# Interface substitutions in a minibinder against the ribonuclease P protein

## Sequences and site

The target was the protein component of ribonuclease P from Gammaproteobacteria: MCQGFSRDKRLLDAEQFKAVFDAPDSRANGRDVLLLARKNGLQAPRLGLVIGKKSVKLAVQRNRLKRLIRTAFRLNQSALAGLDIVVLARKGLAEQGNDEFTRQLESLWQRLLRKFK

The starting design was a 71-residue minibinder: QEEEEEEEESLESFYRRVKRAISFYLELLERGEREEIRRLLRRREGNVYIFEFFDPEGREREILVPEPEEQ

Computed backbone of the complex, before any changes:
Amino acid sequence: MCQGFSRDKRLLDAEQFKAVFDAPDSRANGRDVLLLARKNGLQAPRLGLVIGKKSVKLAVQRNRLKRLIRTAFRLNQSALAGLDIVVLARKGLAEQGNDEFTRQLESLWQRLLRKFK
Amino acid sequence: QEEEEEEEESLESFYRRVKRAISFYLELLERGEREEIRRLLRRREGNVYIFEFFDPEGREREILVPEPEEQ
Repeated sequence: MCQGFSRDKRLLDAEQFKAVFDAPDSRANGRDVLLLARKNGLQAPRLGLVIGKKSVKLAVQRNRLKRLIRTAFRLNQSALAGLDIVVLARKGLAEQGNDEFTRQLESLWQRLLRKFK
Repeated sequence: QEEEEEEEESLESFYRRVKRAISFYLELLERGEREEIRRLLRRREGNVYIFEFFDPEGREREILVPEPEEQ
């Protein structure tokens, strides 16, 4: 008989992503990046990131993008409360410098949030 | 002025591919098809999407989602 603990977590994680993809309440298109948001009924935000391995082949670049996105998310947590947010990174995003990408993210957060006013 | 719309269409195509991949992955998980998931992740060809979660406590979780075969 299956214990179900670790398997249940992967299924729940995949289901959370799919829910945001199927029925986003808001989206924001950027250069080589797409943000989706869905209300989650909680008081806290949750963040997901999707990167294709063929799109960003170097692990150091994937880790850089992850770090930049997590930092921007933390700095905006209060504004993002109650939302499940997914950041989809397309090919080319790794070519943006840190300042350029961070400025893009800041603009995208504001656009994403306008739907919820 | 001529080619700006191609970027938006390409982003929509990317979104559809990722959505198809996660839906397929869920089907395999629900059927208990772990052997098929492992086979797809080991292919020399084919894309793999890295899905990262960051929960409220800052813990990182990761799943590897193979792109479906075109057949």

The binder's first helix lay across a largely hydrophobic surface formed by target A14, F21, L34, L36 and L88. Its first strand paired with the target backbone from L47 to K53, close to the basic target residues R62, K66 and R70. Its second strand added salt bridges to target D13 and K66.

All structures were computational predictions, and all outcomes were calculated from their interfaces rather than measured. Each trial made substitutions in the parent, meaning the best binder so far, and only a predicted improvement replaced that parent.

## The paired strand and the first helix

Trial 1, F53->R + P56->S + V65->A, was predicted to diminish binding sharply. Binder F53, in the first strand, had rested against target D13, Q16 and F17. Arginine formed a salt bridge to D13 and a hydrogen bond to Q16, but brought its charge near target K9 and R46, which may have outweighed both. The other two positions had little or no target contact.

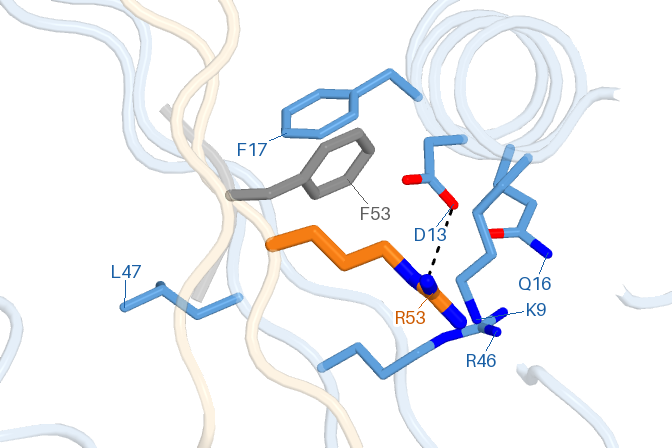
Binder F53->R near target K9, D13, F17 and R46, with the old side chain gray, the new one orange and target residues blue. Only one of the repeated predictions is pictured each time, with dashes for its possible hydrogen bonds; the description keeps to bonds found in a majority of the models.

In trial 2, E7->R + E30->Q left the modelled interaction about as strong as before. Glutamine at helix position 30 removed a negative charge near target E15, while loop position 7 made no lasting contact in either form. The apparent repulsion had probably cost little.

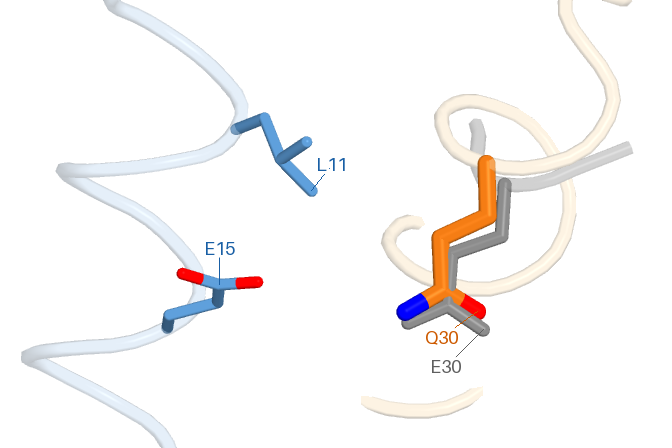
Binder E30->Q beside target L11 and E15.

With L11->F + I50->Q in trial 3, the modelled interaction got weaker. The phenylalanine on the helix still met target L34 and R90, but exchanged target N29 for D32 and V33. Glutamine at strand position 50 preserved the backbone hydrogen bond to target I51 while losing isoleucine's packing against target K53 and R62. The long aliphatic stems of those residues may prefer a nonpolar neighbour.

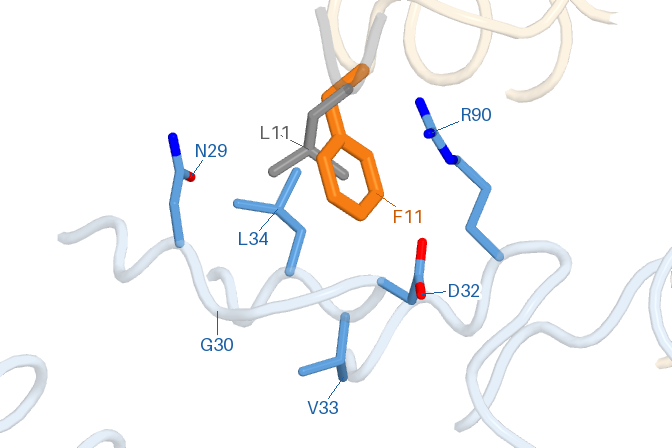
Binder L11->F among target N29, D32, V33, L34 and R90.

Trial 4 combined F14->I + R34->W + F54->M and was predicted to be harmful. Binder F54 had hydrogen-bonded to the backbone of target L47 and lain against target L47, K66 and R70. Methionine met target F73 and R74 instead, and backbone bonds disappeared at both ends of the strand, suggesting loosened pairing. Binder I14 also lost target A89, and W34 only grazed the surface.

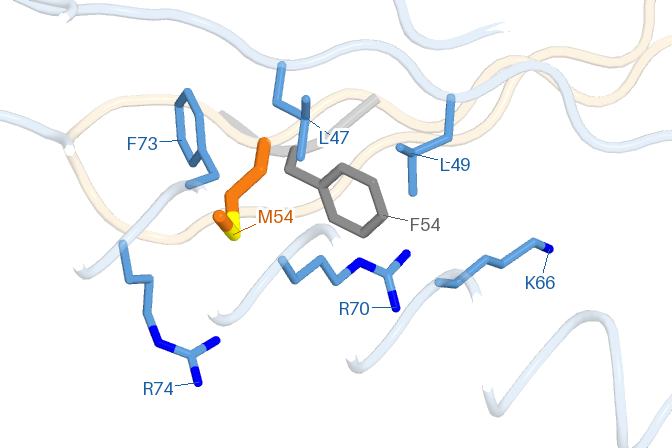
Binder F54->M with target L47, K66, R70, F73 and R74.

L11->I + V48->D, in trial 5, was predicted to be harmless but brought no gain. Isoleucine reached the same target residues as leucine: N29, L34 and R90. Aspartate at strand position 48 kept both the packing and the backbone bond with target K53, but formed no salt bridge despite the complementary charge.

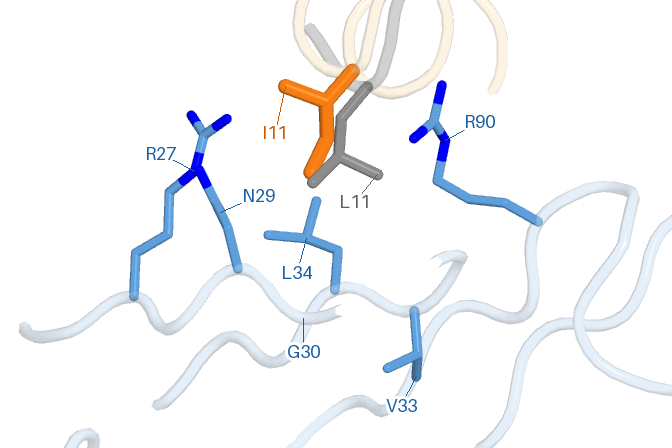
Binder L11->I beside target N29, L34 and R90.

Trial 6 introduced E7->A + L26->F, which weakened the modelled interaction. Binder position 7 remained free of steady contacts, and the ring at helix position 26 met target A14, E15 and K18, just as leucine had. However, binder K19 lost its salt bridge to target D22, and binder I22 lost target A14. The bulkier residue may have disturbed the seating of the helix.

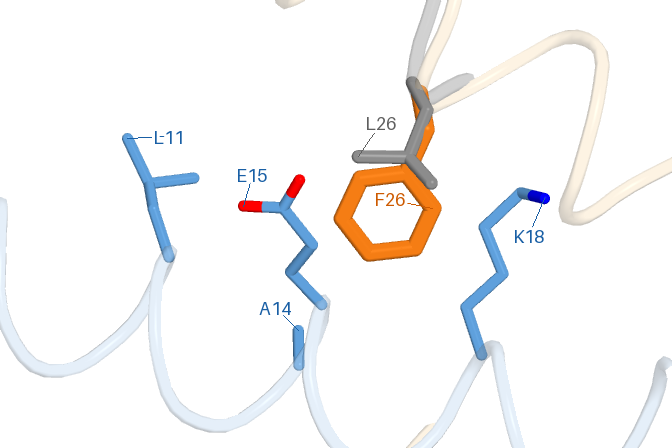
Binder L26->F against target A14, E15 and K18.

## The surface around target D13, F17 and F21

In trial 7, E45->Y + F51->L made little difference to predicted binding. Leucine at strand position 51 retained target F17 and V50 but no longer reached target F21, while the loop tyrosine gained a backbone hydrogen bond to target K54. A smaller hydrophobic residue seemed adequate at 51, unless the new bond masked a loss.

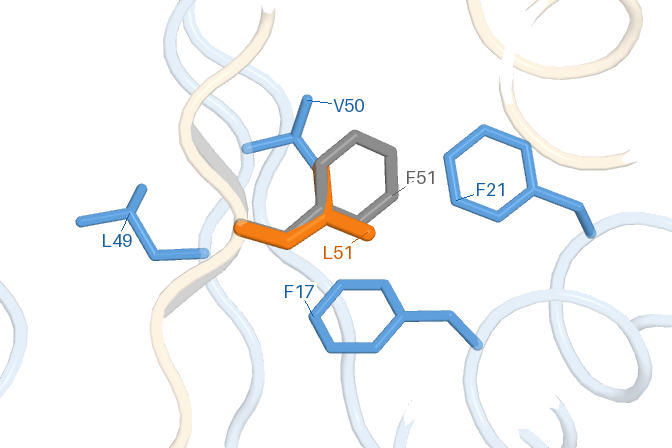
Binder F51->L near target F17, F21 and V50.

The modelled interaction became much weaker with F53->M + G58->I in trial 8. Methionine gave up the ring's contacts with target D13, Q16 and F17 and lay against target R46 instead. Isoleucine at 58 found no steady partner. It may also have strained the start of the second strand, since glycine allows backbone angles that branched residues resist.

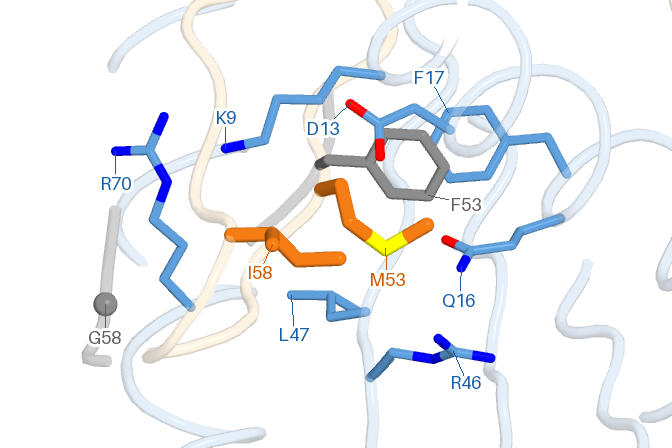
Binder F53->M + G58->I with target D13, F17, R46 and R70.

Trial 9, K19->M + R61->Y, was predicted to be very harmful. Methionine on the helix still touched target F21 and D22 but could not reproduce lysine's salt bridge to D22. Tyrosine in the second strand likewise lost arginine's bridge to target D13. Charge pairing probably mattered at one or both of these acidic sites.

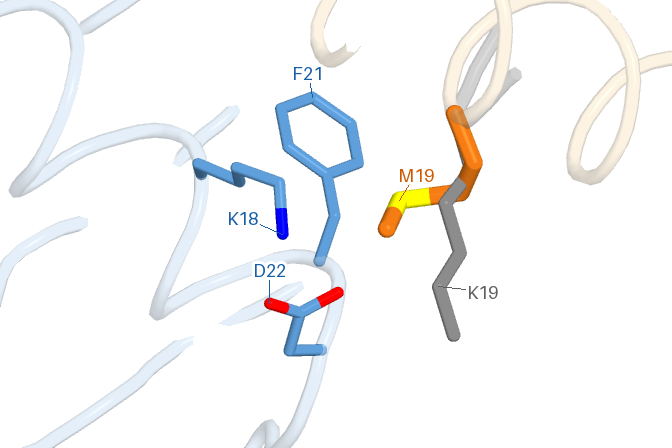
Binder K19->M beside target K18, F21 and D22.

For trial 10, V48->Y + F51->Y + E60->W greatly diminished predicted binding. Binder Y48 kept valine's contacts. Binder Y51 lost target F21, as the tolerated leucine had, but also brought a hydroxyl toward a hydrophobic patch. Tryptophan at 60 traded a salt bridge with target K66 for packing against target L47 and R70. Either the hydroxyl or the missing charge could have contributed.

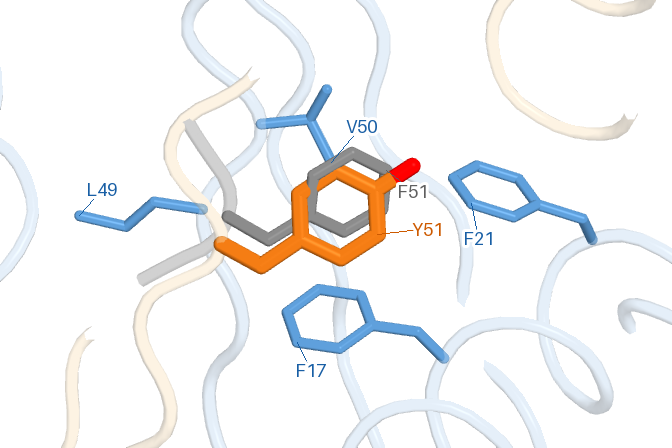
Binder F51->Y among target F17, F21, L49 and V50.

Trial 11 paired Y49->V + I63->Y, and the modelled interaction got weaker. Valine in the first strand kept target V50 but lost target G52. Tyrosine in the second strand gave up target A14 and hydrogen-bonded to target D13. The bridge from binder K19 to target D22 again disappeared, and the new bond apparently did not make up for these losses.

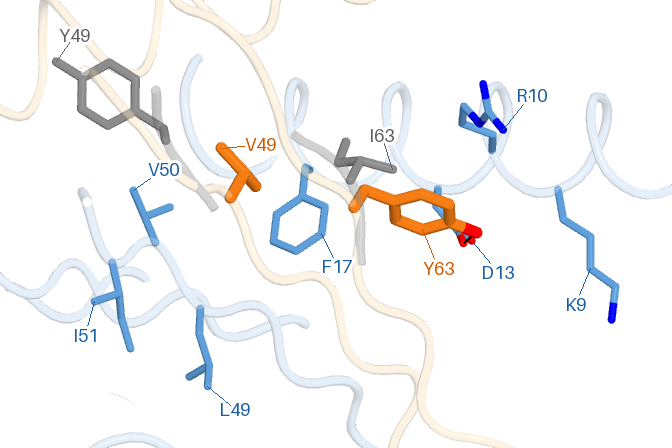
Binder I63->Y + Y49->V with target R10, D13 and V50.

In trial 12, G46->E + F53->G was predicted to boost binding. Glycine gave up the ring's packing against target D13, Q16 and F17, and the loop glutamate only brushed target K53 and K54. Elsewhere, binder P56 now rested against target P45, F73 and Q77, and the helix gained contacts with target K18, V33 and V50. Removing the ring may have let the strand settle closer, although neither substitution was tested alone. Both were carried forward.

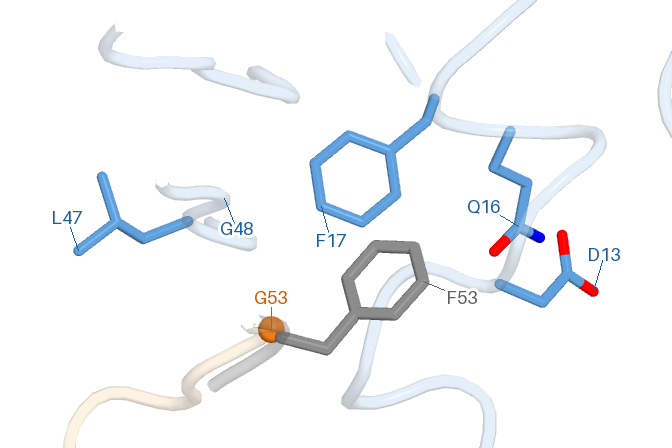
Binder F53->G near target D13, Q16, F17, L47 and G48.

## The helix aromatics and the end of the paired strand

Trial 13 applied F14->W + Y15->M + G53->Q to the new parent and made the modelled interaction far weaker. Tryptophan preserved the contacts with target L88, A89 and R90. Methionine kept target L34 and L36, but lost tyrosine's packing against target F21 and R27 and its hydrogen bond to the F21 backbone. Glutamine bonded to target D13, yet restored bulk at binder position 53. That bulk and the missing tyrosine were both plausible causes.

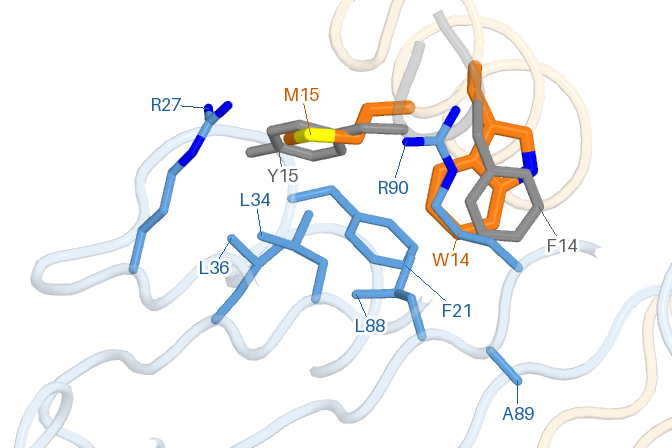
Binder Y15->M + F14->W with target F21, L34, L36, L88 and R90.

G53->A + P56->K, in trial 14, was predicted to be neutral and was not retained. Alanine's methyl group fitted against target L11, L12 and F17, suggesting room for a very small side chain. Lysine made only glancing contacts where proline had packed against target P45, F73 and Q77, so a gain and a loss may have cancelled.

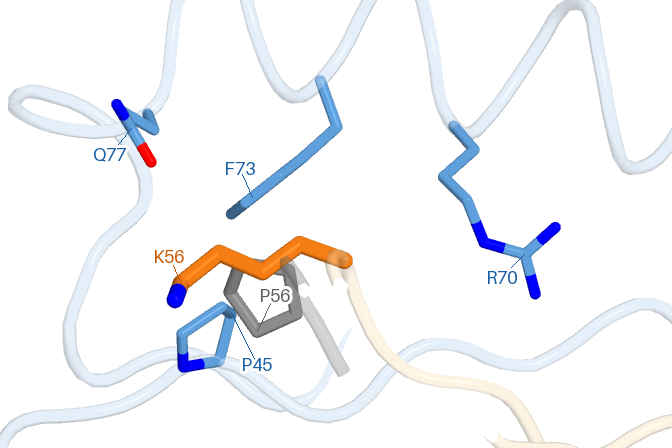
Binder P56->K beside target P45, F73 and Q77.

Trial 15, F14->I + D55->F + P56->Y, diminished predicted binding. Binder F55 left target L11 for R10, A44 and R46, while binder Y56 lost target P45 and gained a backbone hydrogen bond to target R74. Isoleucine at 14 again missed target A89, and binder I22 and F51 both lost target F21. New contacts at the rim may have come at the expense of central packing.

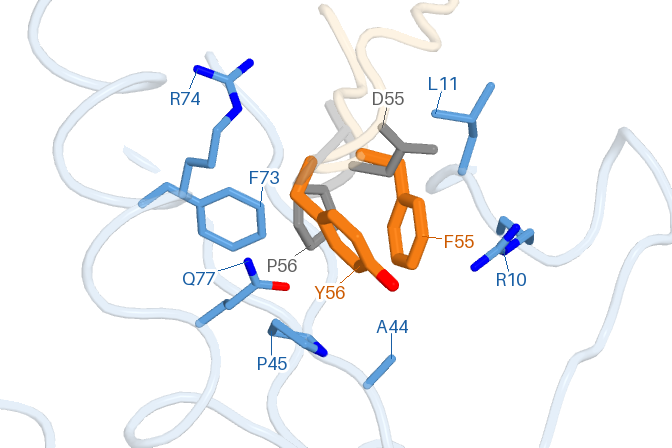
Binder P56->Y + D55->F with target R10, P45, F73, R74 and Q77.

## Along the strand and around target V50

In trial 16, E6->G + Y49->I + E52->T strengthened the modelled interaction. Threonine kept the backbone bond to target L49 but gave up the salt bridge to target K66, which binder E62 took over. Binder I49 touched target G52 but not V50, binder F54 gained target F73, and position 6 had no steady contact. Isoleucine and threonine are beta-branched and favor strand geometry, which may have steadied the pairing. All three substitutions entered the parent.

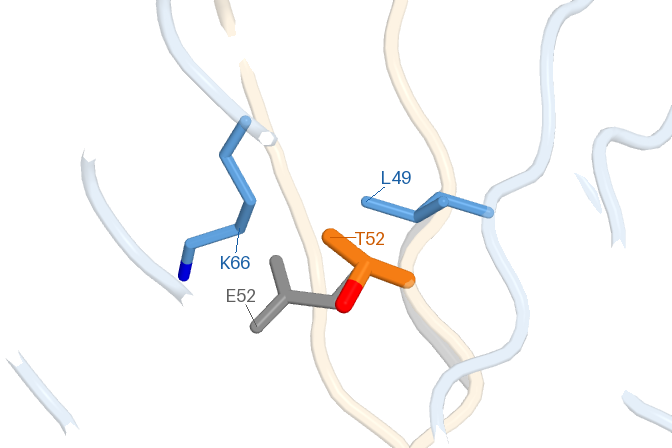
Binder E52->T beside target L49 and K66.

Trial 17, G53->D + F54->D, was predicted to be severely harmful. Binder F54 had been nestled among target L47, L49, K66, R70 and F73. Aspartate lost that packing and the backbone bond to L47, forming a salt bridge to target R74 instead. Binder D53 met target R10, and the whole binder shifted. Although lined with basic residues, this pocket appeared to need a hydrophobic occupant.

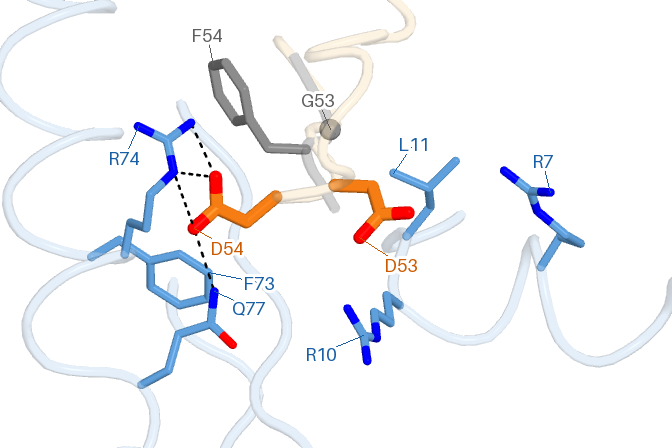
Binder F54->D + G53->D near target R10, F73 and R74, with the parent superimposed on the new pose.

Trial 18, V18->A + E45->P, was predicted to be helpful. Alanine on the helix kept target F21 but released target V50 and L88. Binder F14 moved from target A89 and R90 onto V50 and I51, possibly using the vacated space. Proline gained a backbone hydrogen bond to target K53 and may have stiffened the loop before the strand. Both substitutions were kept, with their separate effects unresolved.

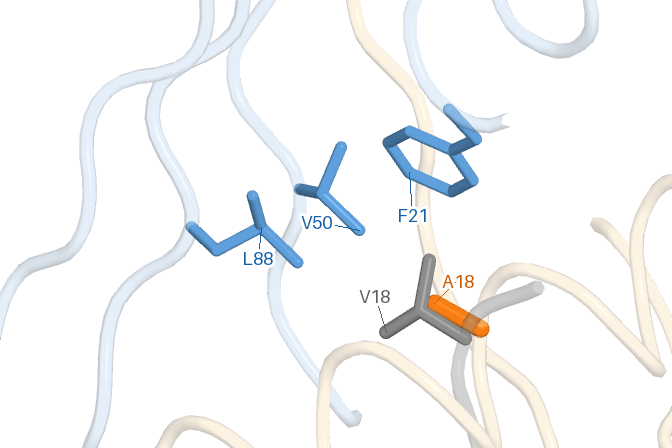
Binder V18->A near target F21, V50 and L88.

## The complete interface

The best design came from trial 18: QEEEEGEEESLESFYRRAKRAISFYLELLERGEREEIRRLLRRRPENVIIFTGFDPEGREREILVPEPEEQ

It carried E6->G + V18->A + E45->P + G46->E + Y49->I + E52->T + F53->G. Its modelled interaction was far stronger than that of the starting design, and its interface was predicted with confidence.

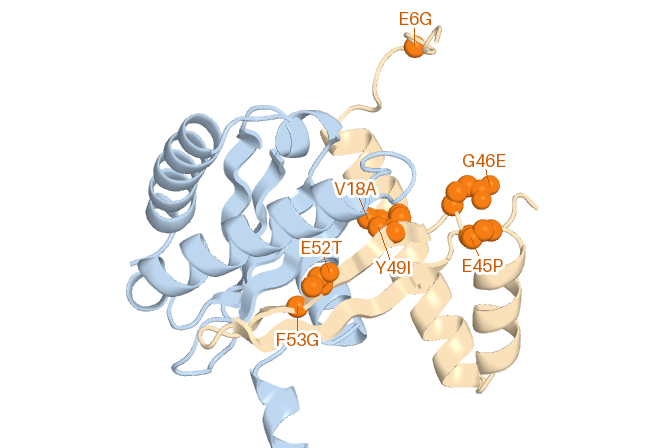
The final complex, with the target pale blue, the binder pale orange and the side chains that differ from the start as orange spheres.

Because substitutions were always made in groups, preferences at single positions remained inferences. The predictions favored a binder strand paired through positions 48, 50, 52 and 54 with target K53, I51, L49 and L47. Along that strand they favored beta-branched residues at 50 and 52, phenylalanine or leucine at 51, glycine or alanine at 53, and phenylalanine at 54. At 49, isoleucine accompanied a gain but valine a loss, so branching alone was no guarantee.

On the binder helix, the predictions favored leucine or isoleucine at 11, F14 and Y15 against the hydrophobic surface, a small residue at 18, and aliphatic residues at 22 and 26. The favored charge pairs joined binder K19 to target D22, and binder E60 and E62 to target K66.

The predictions argued against long or charged side chains at binder position 53, replacing F54, polar groups at 50 or 51, and losing the salt bridge to target D22. Adding large aromatic residues never accompanied a predicted gain, whereas every retained set of substitutions made at least one interface side chain smaller.